# Minibinder design against a pyridoxamine 5'-phosphate oxidase domain

The target is a pyridoxamine 5'-phosphate oxidase N-terminal domain-containing protein from Planctomycetia.

Target sequence: MDSQVGQELVRLIRDHRTASLGTVLDGHPLVTLILFNPKLDLSGFDIHISRLAQHTKALAQNPKAALMIAQPDNHTRNPQTLARLSIQGYAEPIHPDGPAYEEARESYLQRFPQSAVNFDLGDFFLVRIHPASARLITGFGKIYDLSAEDMTSLARQTHGLE

Starting binder sequence: SLVPILENIIFTLQEFGEGLPKDSLRTIIRVLLRHGVKLPGIEMKDVDKEEVLSVYTIKELVEILEARHAVEVPKDEAERKLN

Predicted starting complex, target first:
Amino acid sequence: MDSQVGQELVRLIRDHRTASLGTVLDGHPLVTLILFNPKLDLSGFDIHISRLAQHTKALAQNPKAALMIAQPDNHTRNPQTLARLSIQGYAEPIHPDGPAYEEARESYLQRFPQSAVNFDLGDFFLVRIHPASARLITGFGKIYDLSAEDMTSLARQTHGLE
Amino acid sequence: SLVPILENIIFTLQEFGEGLPKDSLRTIIRVLLRHGVKLPGIEMKDVDKEEVLSVYTIKELVEILEARHAVEVPKDEAERKLN
């Protein structure tokens, strides 16, 4: 709706390369730190995970996932005012033989070139988290409840992540 | 820069090393040699030999990589970051 909201959303995602990944393992919430690569239109958030990781086991049991991306606390303001985005969605593996794999890999490696070796390891694979809904809290204290369509519309309006 | 590559590999070995498939560990060794990291007792011509995976434990390999990492970071930055 508001071009300022889209700019805040895109900036928060662009400027922060890690998220808290929420998954469910054996019926309990599990939160882990993860690197992520957003699609330009924010229709997906790509992660590159090992079959050995707890969150990978969790996603195999239950594909529901959450991502939380937050402005770091630099101790100059009330931490309740930190900008943050909480996403709920669903994980989908990106198969290496599928049509989306090479573009996703190349895009991920543009953001994280140091991860190139992990793409050569057979126990690592790409997963795309598809947003279903999100809550954005801006640094100015405003709260926005966003649908997946709202996120893609705002990304299109602001011309995405570059 | 070699620094983020070393950091990524060190993390991968520390987190998953004991569970890594042999082919994955061999690939890591090949990548390290390709980037000019010396691994005493291992040369590129020998990477495909079975005994290459017996030269170092995961802990020993990490120690070699941490030593190389310290050389690659500027000394004043390395001292601030390692202390």

All structures and changes in binding described here are computed predictions, not measurements.

Candidate 1. V31L is predicted to destabilize the complex severely. In the binder's second helix, V31 rests against target V117, and with leucine the binder can no longer be placed reliably. This hydrophobic contact may leave little room for a longer side chain.

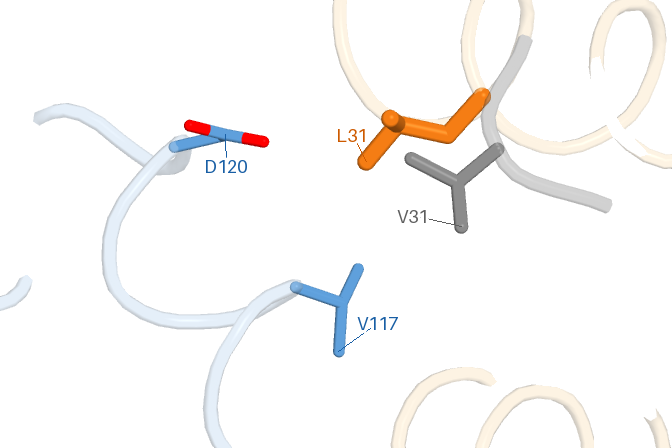
V31L beside target V117 and D120, with the old side chain in gray, the new one in orange and target residues in blue. In every panel, a dashed line is a polar contact in that particular model; the discussion ignores those that don't recur across predictions.

Candidate 2. G19I lowers predicted affinity. At the end of the binder's first helix, glycine only grazes target L52, whereas isoleucine sits against it. However, binder T12 loses target F124 and binder P21 loses target D123, so the added bulk seems to cost more nearby than it gains.

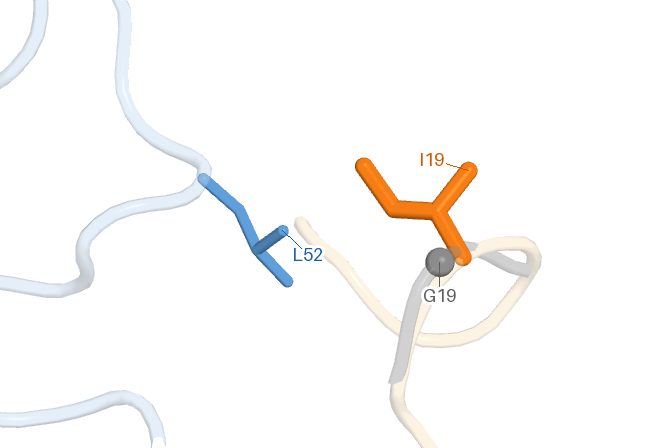
G19I beside target L52.

Candidate 3. N8G scores below the parent sequence. N8, in the binder's first helix, lies against target Q114 and hydrogen-bonds to its backbone and to target N118. Glycine has no side chain to do this, and the binder's placement becomes uncertain.

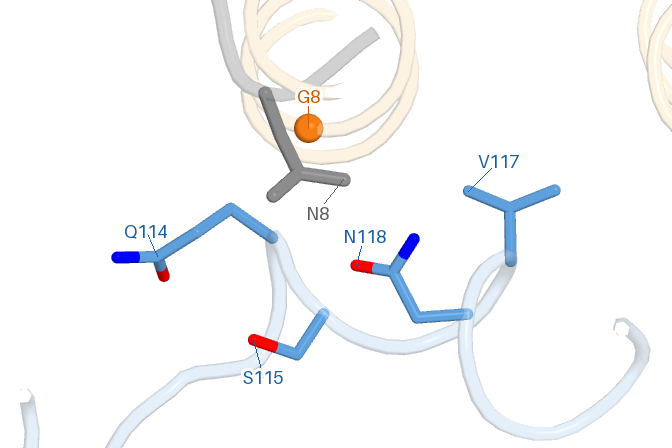
N8G with target Q114, S115, V117 and N118.

Candidate 4. N8T+S24R is a much poorer predicted binder. The pair replaces the N8 amide along with the second-helix serine that contacts target L121 and hydrogen-bonds to target D123. Arginine could in principle pair with that aspartate, but no dependable arrangement emerges, and the loss cannot be divided between the edits.

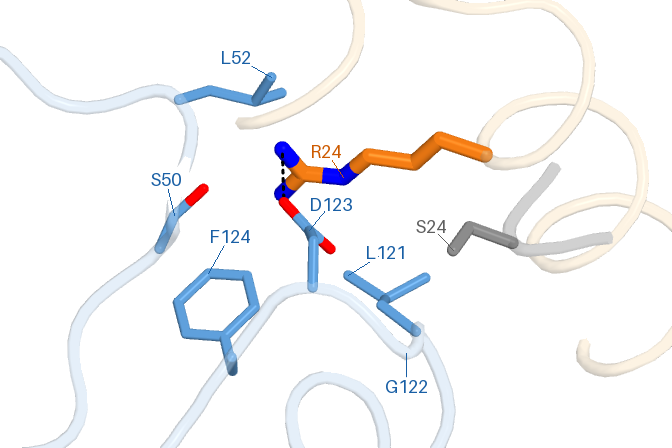
S24R among target S50, L52 and L121 through F124.

Candidate 5. N8A is predicted to destabilize the complex. Alanine only brushes target Q114, V117 and N118 and makes none of asparagine's hydrogen bonds. Alanine generally suits helices, so the loss probably comes from the missing interactions.

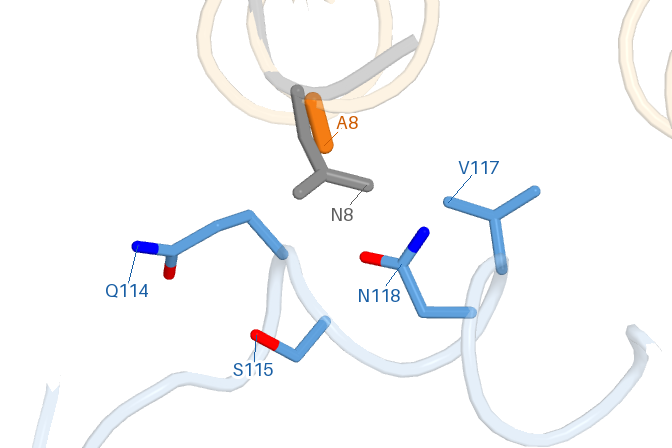
N8A with target Q114, S115, V117 and N118.

Candidate 6. With F16H, predicted affinity is lower. F16, in the binder's first helix, covers target S50, L52, A53 and F124. Histidine keeps L52 and F124 and forms a hydrogen bond to S50, but loses A53. This largely nonpolar patch appears to prefer the larger, more hydrophobic ring.

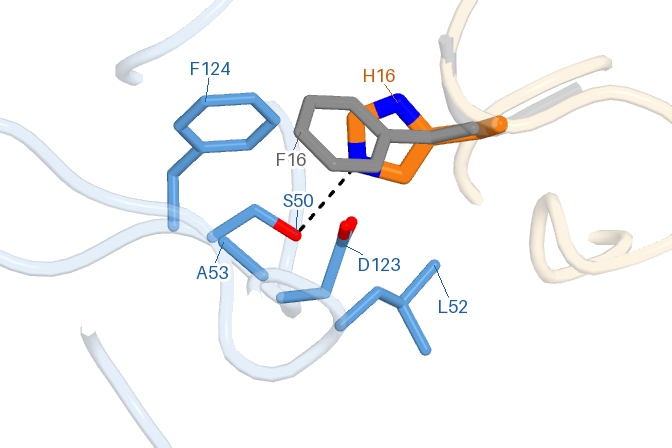
F16H with target S50, L52, A53, D123 and F124.

Candidate 7. I5F scores above the parent sequence and is carried forward. Both the old and new side chains, early in the binder's first helix, make only glancing contact with target Q114. The contacts do not explain the gain.

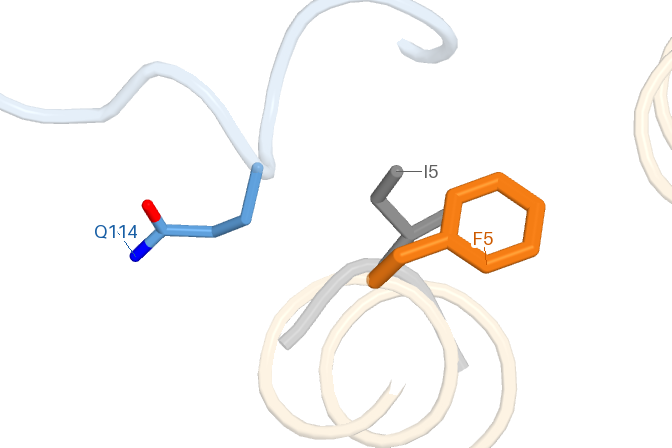
I5F beside target Q114.

Candidate 8. T12Y+F16A scores about level with the parent sequence and is not kept. In the first helix, binder T12 hydrogen-bonds to target N118 and contacts target F124. Tyrosine gives up the N118 bond, lies against target L121, D123 and F124, and hydrogen-bonds to D123. A16 retains only a faint contact with target L52. Binder P21 also loses D123, while binder S24 and I28 lose L121. The new ring may offset these losses, though neither edit is tested alone.

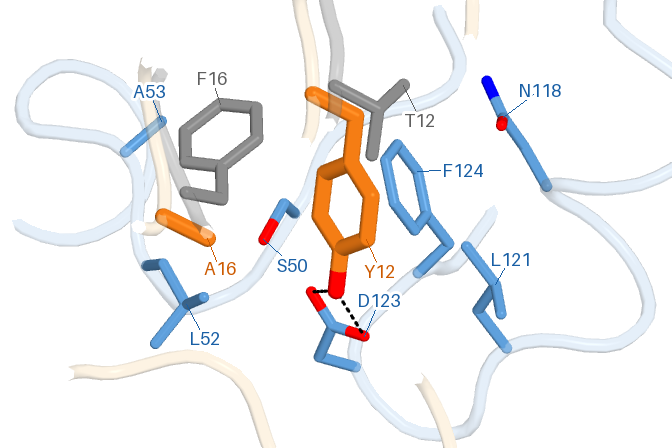
T12Y+F16A with target S50, L52, A53, N118, L121, D123 and F124.

Candidate 9. T12I+E72D is predicted to stabilize the complex, and both edits join I5F in the parent sequence. Binder I12 loses threonine's hydrogen bond to target N118 and, in this model, only skims target N118 and L121. Position 72, in the binder's fourth helix, has no persistent target contact with either acid. A nonpolar residue may suit the neighborhood of target L121 and F124, but the contacts show no clear gain and neither edit can be credited separately.

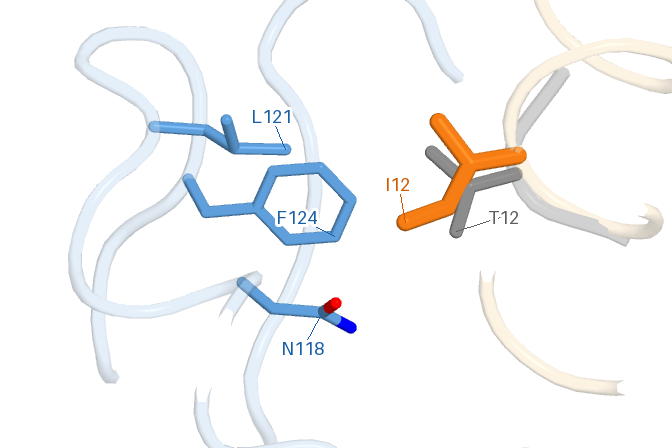
T12I with target N118, L121 and F124.

Candidate 10. V31I is a poorer predicted binder. Isoleucine keeps the contact with target V117 and also reaches target D120, bringing nonpolar bulk up to an acidic residue. Together with V31L, this suggests that valine already fills the useful space.

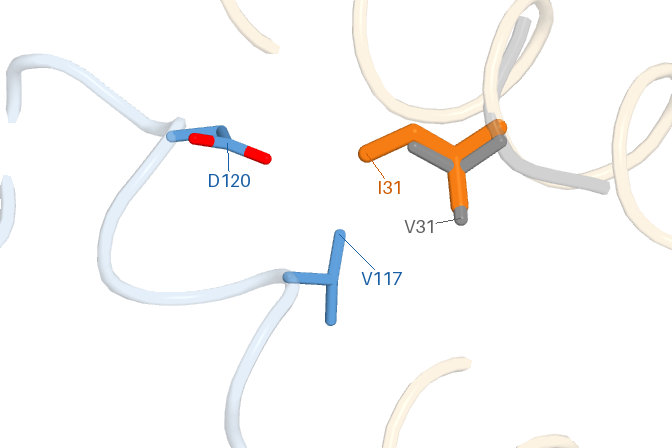
V31I beside target V117 and D120.

Candidate 11. N8A, now on the updated parent sequence, lowers predicted affinity sharply. Alanine still meets target Q114, but the hydrogen bonds disappear and binder V31 loses target V117. N8 may therefore help position the second helix as well as the first.

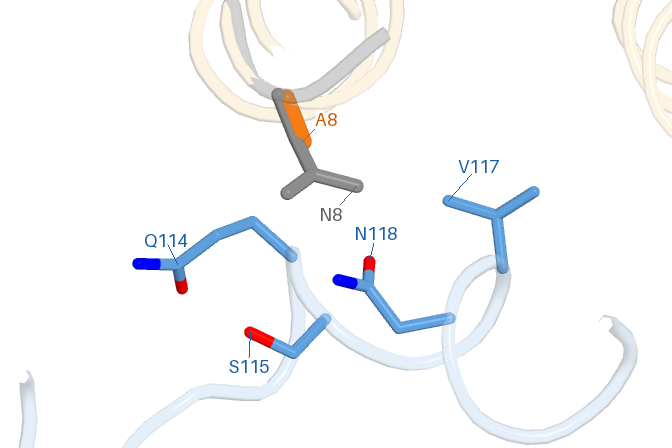
N8A with target Q114, S115, V117 and N118.

Candidate 12. N8L+L20Y scores far below the parent sequence. Leucine is close to asparagine in size but lacks its hydrogen-bonding amide. Tyrosine replaces a binder loop residue that only lightly meets target L52 and D123. No reliable bound structure results, and the effect of L20Y alone is unknown.

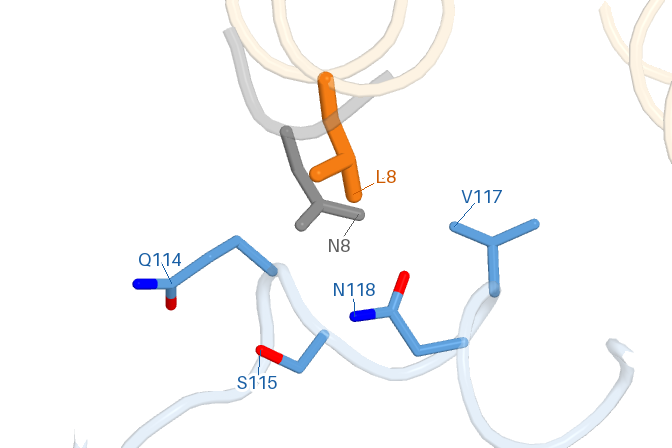
N8L with target Q114, S115, V117 and N118.

Candidate 13. S24F is predicted to destabilize the complex greatly. Phenylalanine cannot make serine's hydrogen bond to target D123, and the binder's position becomes unclear. The space beside target L121 is probably too tight for a large side chain, which would also fit the result with S24R in candidate 4.

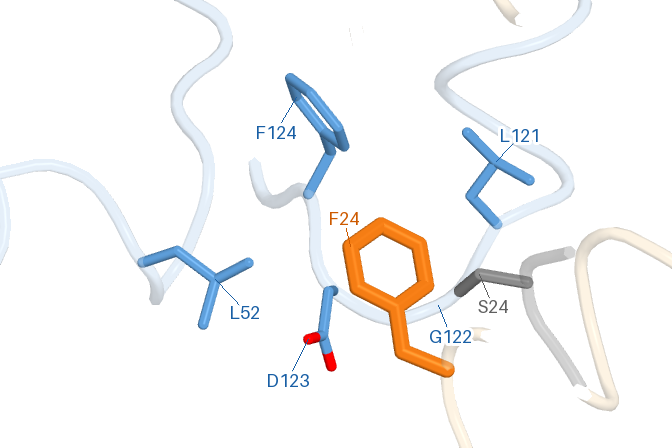
S24F among target L52 and L121 through F124.

Candidate 14. For N8S+I12R, predicted affinity is much lower. Serine is polar but may be too short to bridge target Q114 and N118, and arginine puts a long, charged side chain where isoleucine lay near target L121. The complex cannot be modelled with confidence, and either edit could be responsible.

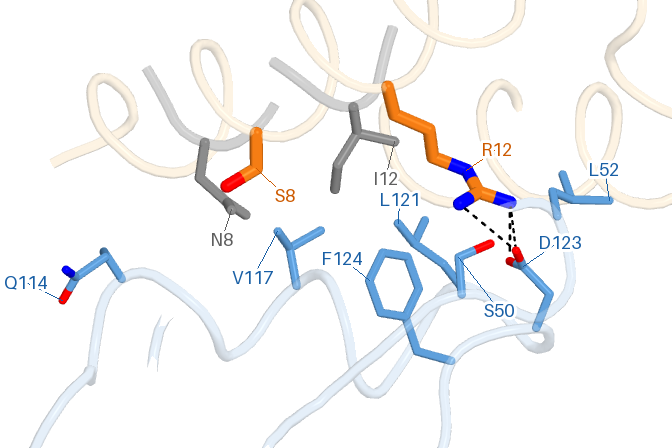
N8S+I12R with target S50, L52, Q114, V117, L121, D123 and F124.

Candidate 15. F16H, on the updated parent sequence, again gives a poorer predicted binder. Histidine hydrogen-bonds to target S50 and contacts target L52, but this time loses target F124 as well as A53. The polar bond apparently does not repay the lost hydrophobic coverage.

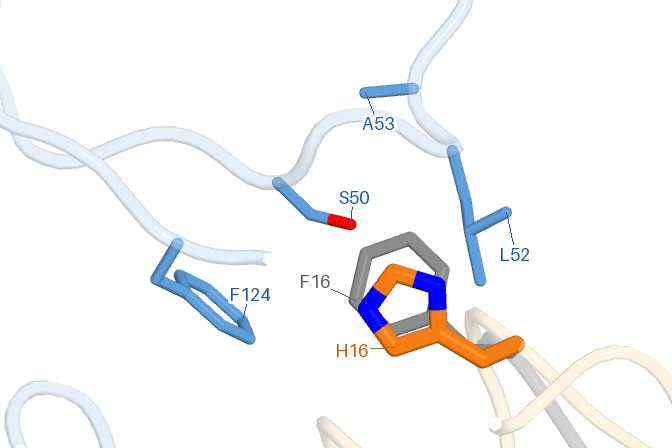
F16H with target S50, L52, A53 and F124.

Candidate 16. P21Y raises predicted affinity substantially and is carried forward. In the loop between the binder's first two helices, proline contacts only target D123. Tyrosine spreads over target R51, G122 and D123, hydrogen-bonds to R51, and makes a backbone hydrogen bond to D123. Its neighbors also engage: the binder G19 backbone bonds to R51, binder L20 settles against D123, and binder S24 bonds to the G122 backbone. The gain plausibly comes from both the polar aromatic side chain and the replacement of proline, which restricts the loop and has no backbone NH to donate.

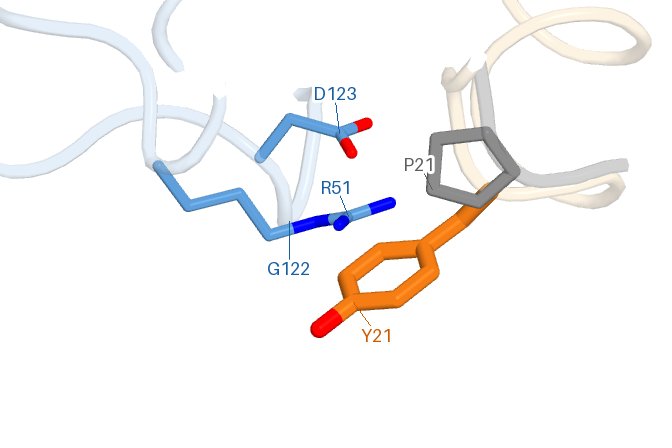
P21Y with target R51, G122 and D123.

Candidate 17. N8Y scores far below the parent sequence. Tyrosine still hydrogen-bonds to target N118 and lies against it and target V117, but leaves target Q114. Binder I9 gains V117, while binder P4 loses Q114, binder V31 loses V117, and binder I12 loses the contact it makes with target F124 in this parent sequence. The ring seems to shift the interface, and a bond to N118 is not enough to compensate.

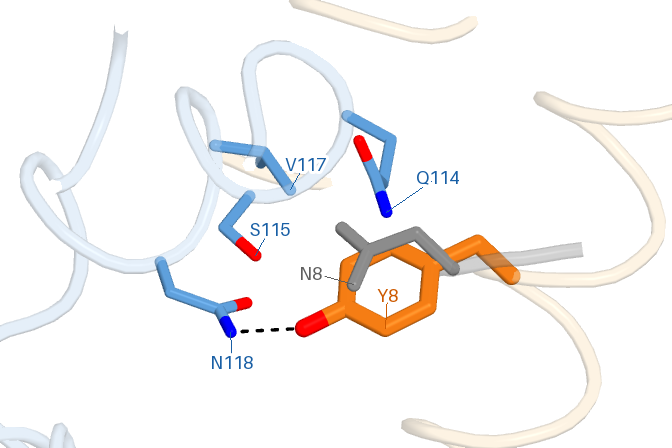
N8Y with target Q114, S115, V117 and N118.

The best design is candidate 16, which carries I5F+T12I+P21Y+E72D. Its predicted affinity is much higher than that of the starting binder, and its interface is modelled with confidence.

Final binder sequence: SLVPFLENIIFILQEFGEGLYKDSLRTIIRVLLRHGVKLPGIEMKDVDKEEVLSVYTIKELVEILEARHAVDVPKDEAERKLN

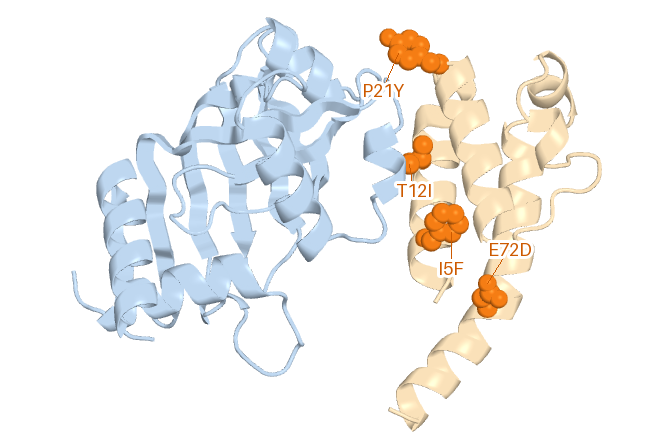
The whole final complex, with the target in pale blue, the binder in pale orange and side chains that differ from the start as orange spheres.

Against this target, the predictions favor a binder whose first two helices and connecting loop carry the interface. The first helix needs the compact amide of N8 to bridge the target's Q114 backbone and N118, with binder P4 also resting on Q114. Smaller, nonpolar and aromatic replacements for N8 all score lower, alone or in pairs. Binder F16 supplies a hydrophobic ring for target S50, L52, A53 and F124, with binder I12 also against F124. Histidine is a poorer predicted fit at 16, and alanine breaks even only alongside Y12. F5 is favored for reasons the contacts do not show, and I12 and D72 are supported only as a pair.

Around the loop, the predictions favor glycine at binder position 19 and tyrosine at 21, engaging target R51, G122 and D123. The second helix does best with a small polar S24 bonding to target G122 and D123, T27 and I28 against target L121, and a compact hydrophobic V31 against target V117. The edits to avoid are those that replace N8, make position 16 polar, or add bulk at 19, 24 or 31.